Side-chain swaps in a minibinder designed against a FabA/FabZ dehydratase

A phenylalanine at the end of a strand marked the site studied here, on the beta-hydroxyacyl-(acyl-carrier-protein) dehydratase FabA/FabZ from Chromatiaceae. The site also took in a helix and a loop bearing a histidine and another phenylalanine. All structures and all gains or losses in binding came from calculation, and none was checked by experiment.

Target sequence: MTRAIRFSVPADHPALAGHFPGTPMVPGSVILERILALCPTGSSHLDFIKFQHPLIPGREAEVEFGPARDGRALDFRCLQSGRSICAGRLTITP

Starting 90-residue binder: SELKKLLDEAYKIAEKLKENISEEPILDVPNLIGEIYIAAMKDPKEGIKVLEEIIKEHKGKASKEGEEFLSELERVLKEAKKKLKELEAQ

Backbone model:
């Protein structure tokens, strides 16, 4: 992993406007948005993503991007409090 | 289209999510969203068309879980529209 980038999804994020106070987990589409926005390269395509644990809103998480593979592929892993939230791969587009 | 078939199946799974009592089934929807995103971004024009069709078909008529899934699809749709605008600006 070449760099870890810290982020959090606030507990009052509009996508968490759940019908119950204190929505317990962040939607996958919100997590995906954040990872793509944090990607250190400008243009990329998602190859796959595997969600492994729910992301807790309002707490710090981090995304680790690995070194570019063959100049085109960038592995990533999202962690929170020692748990692997998701992992996947991006392909860098020219 | 294959994206439409994937979306129909994913919607059915999301509608039944409340019936599951384990953490593993609750992660099925996020993983399906990832697959849908990948498929839609390969052809944003087709992705936008199909996403709009399924949202229109079900919005306002779904269970709570179904409406939450449609809200995730709306976010994917937003990203597909952003991608198309970027491609057309080149």

In the starting model, the binder's second helix ran across the site, touching target Met25, Ser29, Leu32, Leu36, Leu46, Asp47 and Phe51 through His53. Its fourth helix met the region around target Ser29. All swaps below were in the binder, and each mutant was made from, and compared with, the best design so far.

Mutant 1 combined p.Ala14Val, p.Tyr37Phe and p.Arg75Val and was predicted to be severely damaging. No reliable bound arrangement emerged. Binder Ala14 had made no steady contact, Tyr37 had rested on target Leu32, Leu36 and Leu46, and Arg75 had hydrogen-bonded to target Ser29. Valine cannot make that side-chain bond, a possible cost, although the three swaps could not be separated.

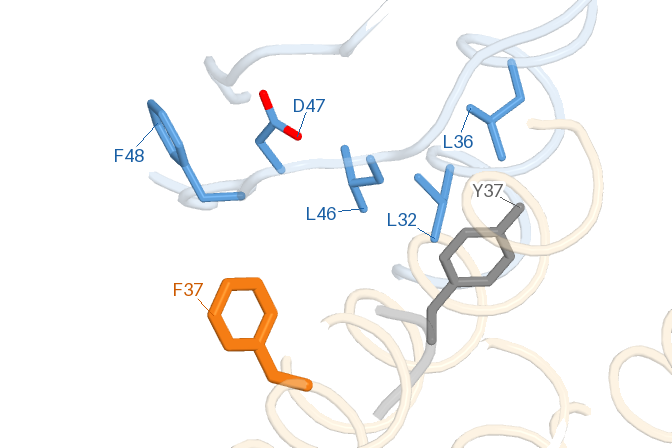
The p.Tyr37Phe swap, laid onto the earlier pose near target Leu32, Leu36 and Leu46, with the old side chain gray, the new one orange and target residues blue. These views use one predicted model apiece and draw its polar contacts as dashes; only those that persist from model to model count as bonds in the text.

Mutant 2, with p.Ile26Lys and p.Tyr37Phe, came out behind in the prediction, and its placement on the target was uncertain. Binder Ile26, in the second helix, had lain against target Met25. Lysine brought a charge to that nonpolar contact, while phenylalanine removed the hydroxyl at position 37. Either could have been responsible.

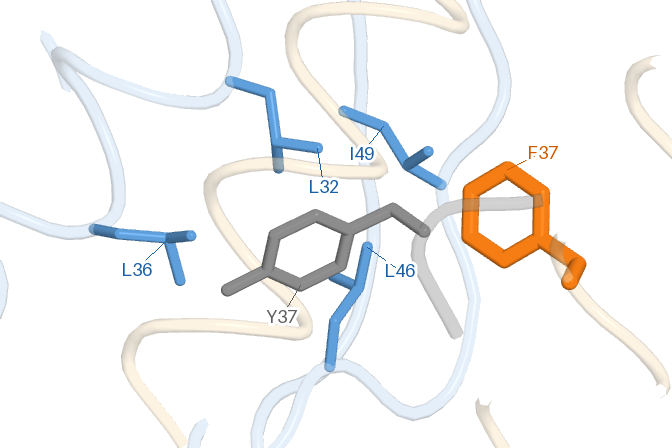
The p.Tyr37Phe swap, laid onto the earlier pose beside target Leu32, Leu36, Leu46 and Ile49.

Mutant 3 paired p.Leu27Ala with p.Glu79Lys and was strongly disfavored by the calculation, which found no dependable pose. Binder Leu27 had covered target Gln52 and His53, a surface that alanine is probably too short to reach. Lysine should have relieved the like-charge pairing of binder Glu79 with target Glu33, but any such benefit was hidden.

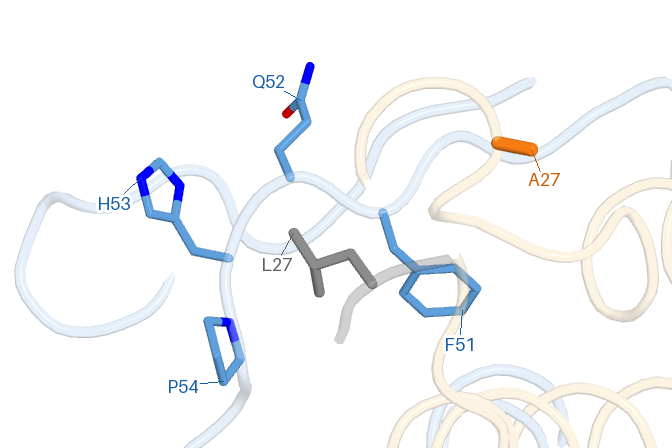
The p.Leu27Ala swap, laid onto the earlier pose next to target Phe51, Gln52, His53 and Pro54.

Mutant 4 carried p.Ile33Leu and p.Glu68Tyr and was predicted to be advantageous. Binder Ile33 had touched target Ser29, and leucine reached Gly28 as well. In the fourth helix, Glu68 had only grazed target His19, whereas tyrosine settled against it with a broad aromatic ring. Binder Glu19 also gained contact with target Phe20 and a hydrogen bond to the Gly22 backbone. Fuller packing plausibly explained the gain, and both swaps entered the best design so far.

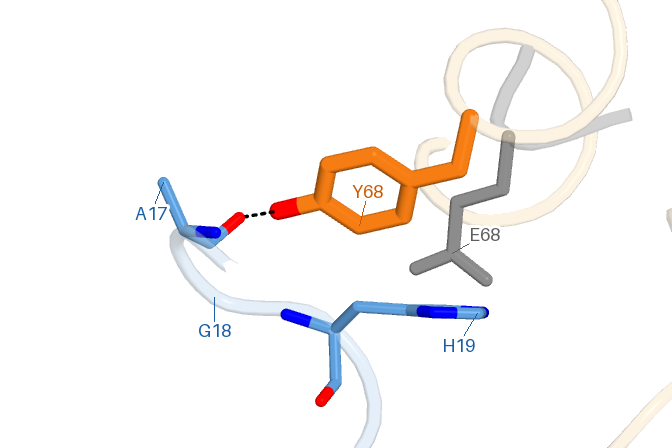
The p.Glu68Tyr swap beside target Ala17, Gly18 and His19.

Mutant 5 contained only p.Asn31His, and the modelled interface deteriorated sharply. Binder Asn31, in the second helix, had both leaned on target Phe51 and hydrogen-bonded to its backbone. With histidine, the binder could no longer be placed reliably. Histidine can also form hydrogen bonds, so the size and geometry of the small amide probably mattered.

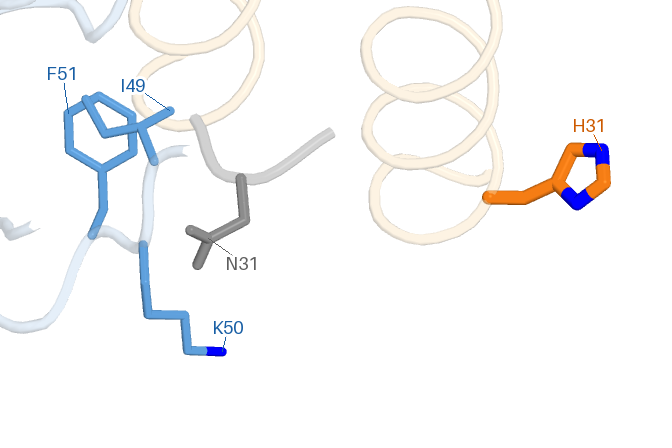
The p.Asn31His swap, laid onto the earlier pose alongside target Ile49, Lys50 and Phe51.

In mutant 6, p.Glu19Met, p.Glu23Ala and p.Asn31Gln were together predicted to be very harmful, leaving no credible pose. Binder Glu19 had contacted target Phe20 and Pro21 and bonded to the backbone of Gly22 and Thr23, while binder Glu23 had touched target Pro54. Glutamine kept the amide at position 31 but on a longer stem. That may have spoiled the bond to Phe51, although the other swaps also removed polar groups.

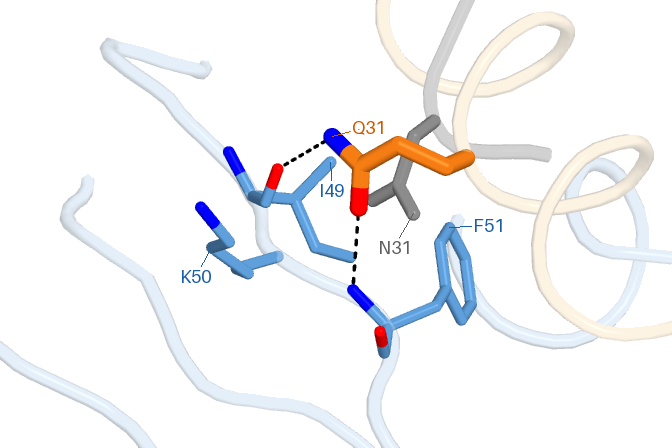
The p.Asn31Gln swap near target Ile49, Lys50 and Phe51.

Mutant 7 brought together p.Lys18Ile, p.Tyr68Leu and p.Glu72Leu and came out far behind in the prediction. Its binding mode was unresolved. Binder Lys18 had merely brushed target Phe20, and Tyr68 had rested on His19. Binder Glu72 had hydrogen-bonded to the backbone of target Gly28 and Ser29 and to the serine side chain. A carboxylate suits the exposed backbone amides at the start of a helix, and leucine cannot replace it there, making this a likely but unisolated cause.

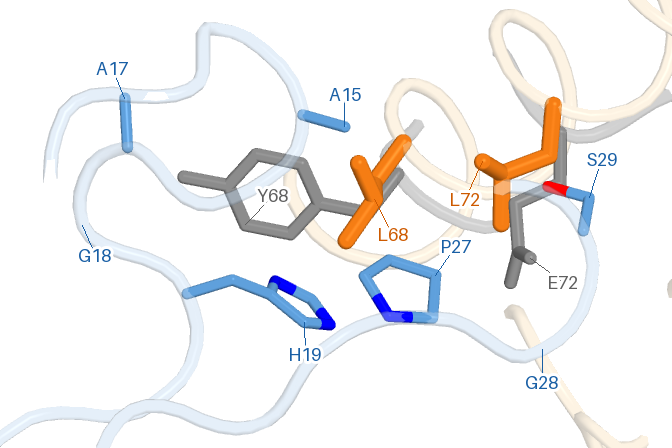
The p.Tyr68Leu and p.Glu72Leu swaps near target His19, Pro27, Gly28 and Ser29.

With p.Pro30Phe alone, in mutant 8, the modelled interface improved. Binder Pro30 had touched only target Phe51, and phenylalanine extended this contact to Pro27 and Gly28. Glycine leaves room beside the backbone, which the larger ring apparently filled. Binder Ile21 gained contact with target Phe20, while binder Glu19 lost its hold on Phe20 and Gly22, and binder Lys64 lost a hydrogen bond to the Gly18 backbone. Phe30 was carried forward in the best design so far.

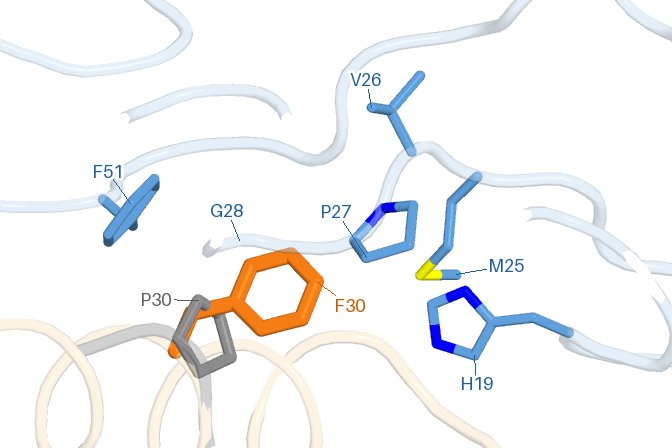
The p.Pro30Phe swap among target Pro27, Gly28 and Phe51.

Mutant 9, p.Ser63Gly, was disfavored by the calculation. Neither residue at this binder loop position touched the target steadily, so contacts did not explain the result. Glycine may have made the loop before the fourth helix too flexible.

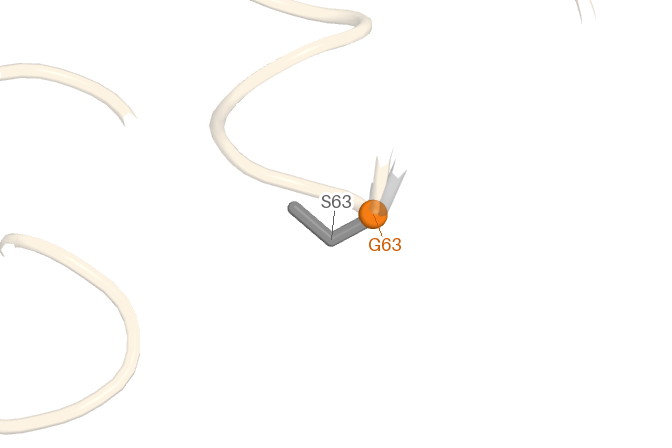
The p.Ser63Gly swap, with no target residue close enough to be drawn.

Mutant 10 held p.Leu17Phe, p.Leu27Asp and p.Tyr68Phe and was predicted to be highly damaging. No trustworthy complex was obtained. Binder Leu17 had contacted target Phe20, Leu27 had spanned Phe51, Gln52 and His53, and Tyr68 had lain on His19. A short, charged aspartate seemed a poor substitute for leucine against those rings, but added bulk at 17 or the missing hydroxyl at 68 could also have contributed.

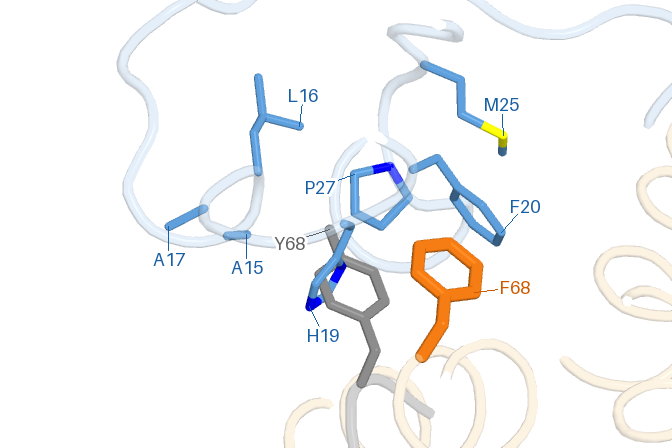
The p.Tyr68Phe swap near target Ala17, His19 and Phe20.

Mutant 11, p.Ile38Leu, came out behind in the prediction. At the far end of the second helix, binder Ile38 had lain along target strand residues Leu46, Asp47 and Phe48. Leucine no longer reached Phe48, and neighboring binder Tyr37 lost target Leu36, although binder Tyr68 gained Ala17. Because the two residues are isomers, shape was the likely cause.

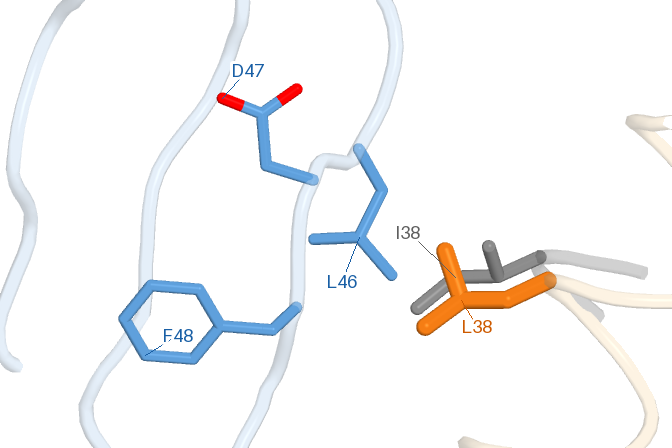
The p.Ile38Leu swap against target Leu46, Asp47 and Phe48.

For mutant 12, comprising p.Ile21Met, p.Leu27Tyr and p.Ile38Met, the modelled interface deteriorated greatly. Binder Met21 lost the contact that isoleucine had made with target Phe20. Tyr27 kept target Gln52 and His53 but exchanged Phe51 for Pro54, suggesting that the ring sat farther out than leucine. Met38 retained the strand contacts of isoleucine. No single swap could be blamed.

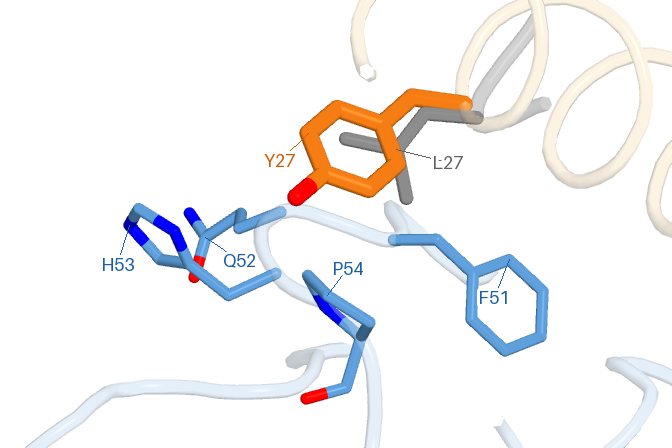
The p.Leu27Tyr swap beside target Phe51, Gln52, His53 and Pro54.

Mutant 13, p.Ile38Val, was predicted to be tolerated, with no clear change, and was not adopted. Valine kept target Leu46 but gave up Asp47 and Phe48. Loss of Phe48 alone therefore seemed insufficient to explain the leucine result. Valine and isoleucine both branch close to the backbone, a feature that leucine and methionine lack and that may suit this position.

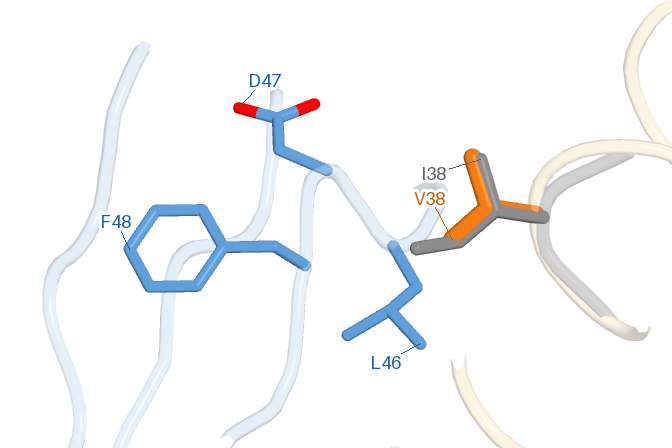
The p.Ile38Val swap next to target Leu46, Asp47 and Phe48.

Mutant 14 combined p.Glu35Lys, p.Tyr37Phe and p.Glu79Arg and was favored by the calculation. Binder position 35 made no steady contact before or after. Phe37 kept the contacts of tyrosine with target Leu32, Leu36 and Leu46, a patch with little apparent need for a hydroxyl. Arg79 replaced the repulsion from target Glu33 with a salt bridge and also lay against Leu36. This was the most evident source of the gain, though it was not tested alone. All three swaps joined the best design so far. In hindsight, the losses in mutants 1 and 2 probably owed more to the swaps accompanying Phe37.

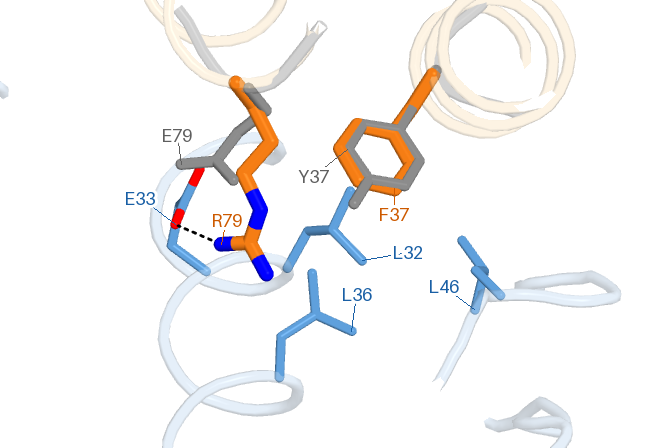
The p.Tyr37Phe and p.Glu79Arg swaps near target Leu32, Glu33, Leu36 and Leu46.

Mutant 15 applied p.Ser63Gly to this updated design and was predicted to be harmful. The position again made no steady target contact. The repeated loss suggested a role for serine within the binder itself.

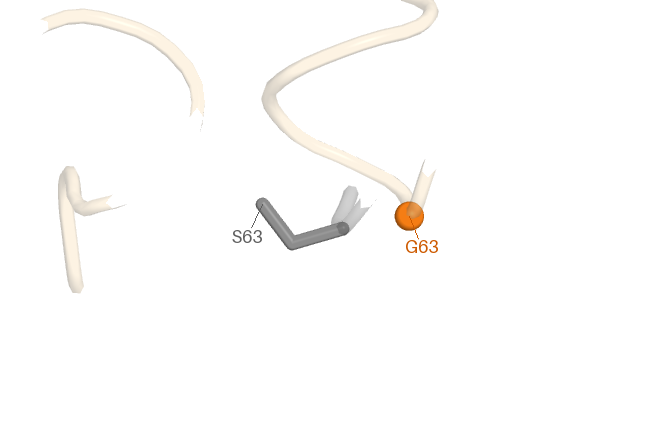
The p.Ser63Gly swap, with no target residue near enough to appear.

Mutant 16, p.Ile26Val, was predicted to be harmless but no better, and isoleucine stayed. Binder Ile26 by then contacted both target Phe20 and Met25, and valine did the same. A slightly smaller nonpolar side chain apparently sufficed.

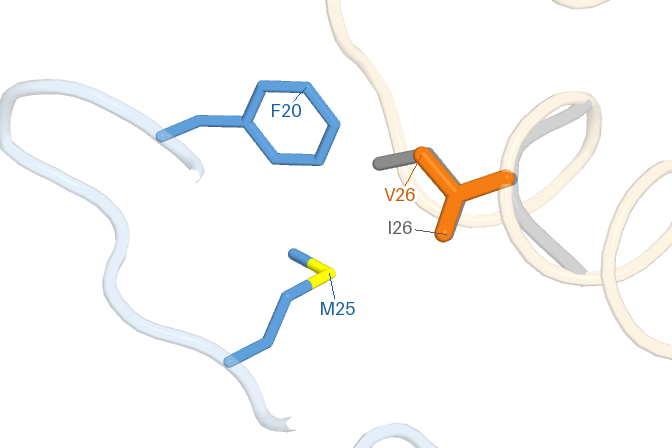
The p.Ile26Val swap against target Phe20 and Met25.

Mutant 17, with p.Ile21Glu and p.Ile26Val, came out about level in the prediction and was not kept. Binder Glu21 lost the contact with target Phe20, Val26 only skimmed Phe20 and Met25, and binder Arg75 no longer rested on Ser29. These contacts seemed to contribute little, which also argued against Met21 as the main problem in mutant 12.

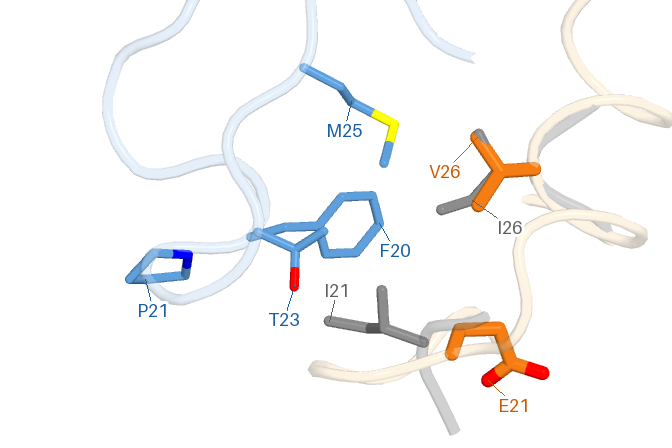
The p.Ile26Val and p.Ile21Glu swaps near target Phe20, Pro21, Thr23 and Met25.

In mutant 18, p.Ile21Glu and p.Leu33Ile left the modelled interface about as good as before, and neither was retained. Glu21 again made no steady contact, and Ile33 lost target Gly28 and only grazed Ser29. Binder Leu17 lost target Phe20, while Arg75 gained Val30. That position 33 could revert so cheaply hinted that Tyr68 had mattered more in mutant 4, although the background had since changed.

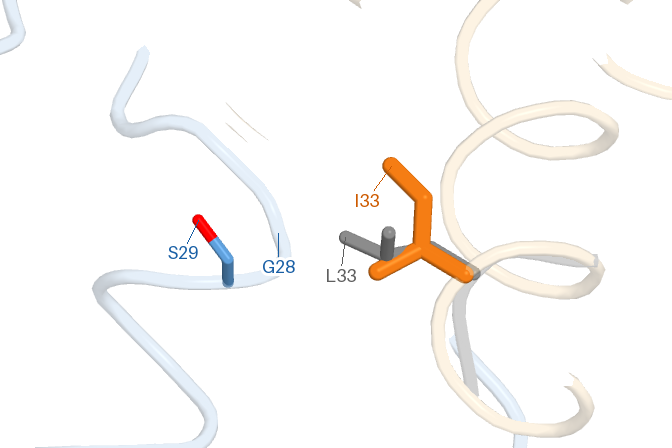
The p.Leu33Ile swap beside target Gly28 and Ser29.

Mutant 19, p.Glu72Tyr, was heavily disfavored by the calculation. Tyrosine still touched target Ser29 but lost the contact with Pro27 and all of the glutamate's hydrogen bonds to Gly28 and Ser29. Binder Leu17, Leu33 and Arg75 also lost packing contacts, while binder Phe30 gained target Phe20. This single swap supported the inference from mutant 7 that the start of the target helix needs a well-placed hydrogen-bond acceptor more than bulk.

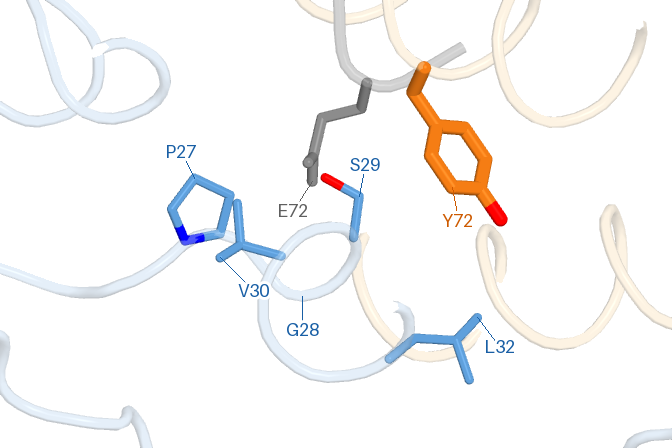
The p.Glu72Tyr swap near target Pro27, Gly28, Ser29 and Val30.

The best design overall was mutant 14, which differed from the start by p.Pro30Phe, p.Ile33Leu, p.Glu35Lys, p.Tyr37Phe, p.Glu68Tyr and p.Glu79Arg. It came out far ahead of the starting design in the prediction, with a confidently modelled interface.

Final sequence: SELKKLLDEAYKIAEKLKENISEEPILDVFNLLGKIFIAAMKDPKEGIKVLEEIIKEHKGKASKEGEYFLSELERVLKRAKKKLKELEAQ

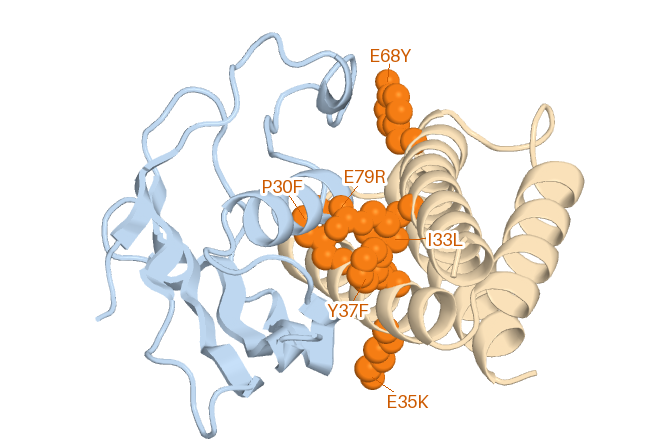
The whole final complex, with the target pale blue, the binder pale orange and the side chains that differ from the start shown as orange spheres.

Taken together, the predictions favored two precise polar anchors on the binder: Asn31 at the backbone of target Phe51, and Glu72 at target Gly28 and Ser29. Between them they favored an aromatic ring at position 30, covering target Pro27, Gly28 and Phe51, and along the target strand a beta-branched residue at 38. Evidence from combined swaps pointed to Leu27 against target Phe51 through His53, an aromatic residue at 37 on the leucine patch, Arg75 at Ser29 and Arg79 opposite Glu33. It also pointed to Tyr68, which in the final model lay on target Gly18 and His19 and hydrogen-bonded to the Ala17 backbone. Positions 21, 26 and 33 accepted the swaps to glutamate, valine and isoleucine, respectively. The calculations argued against larger residues at either anchor, leucine at 38 and glycine at 63, and, less directly, against replacing Leu27 or placing a charge at 26.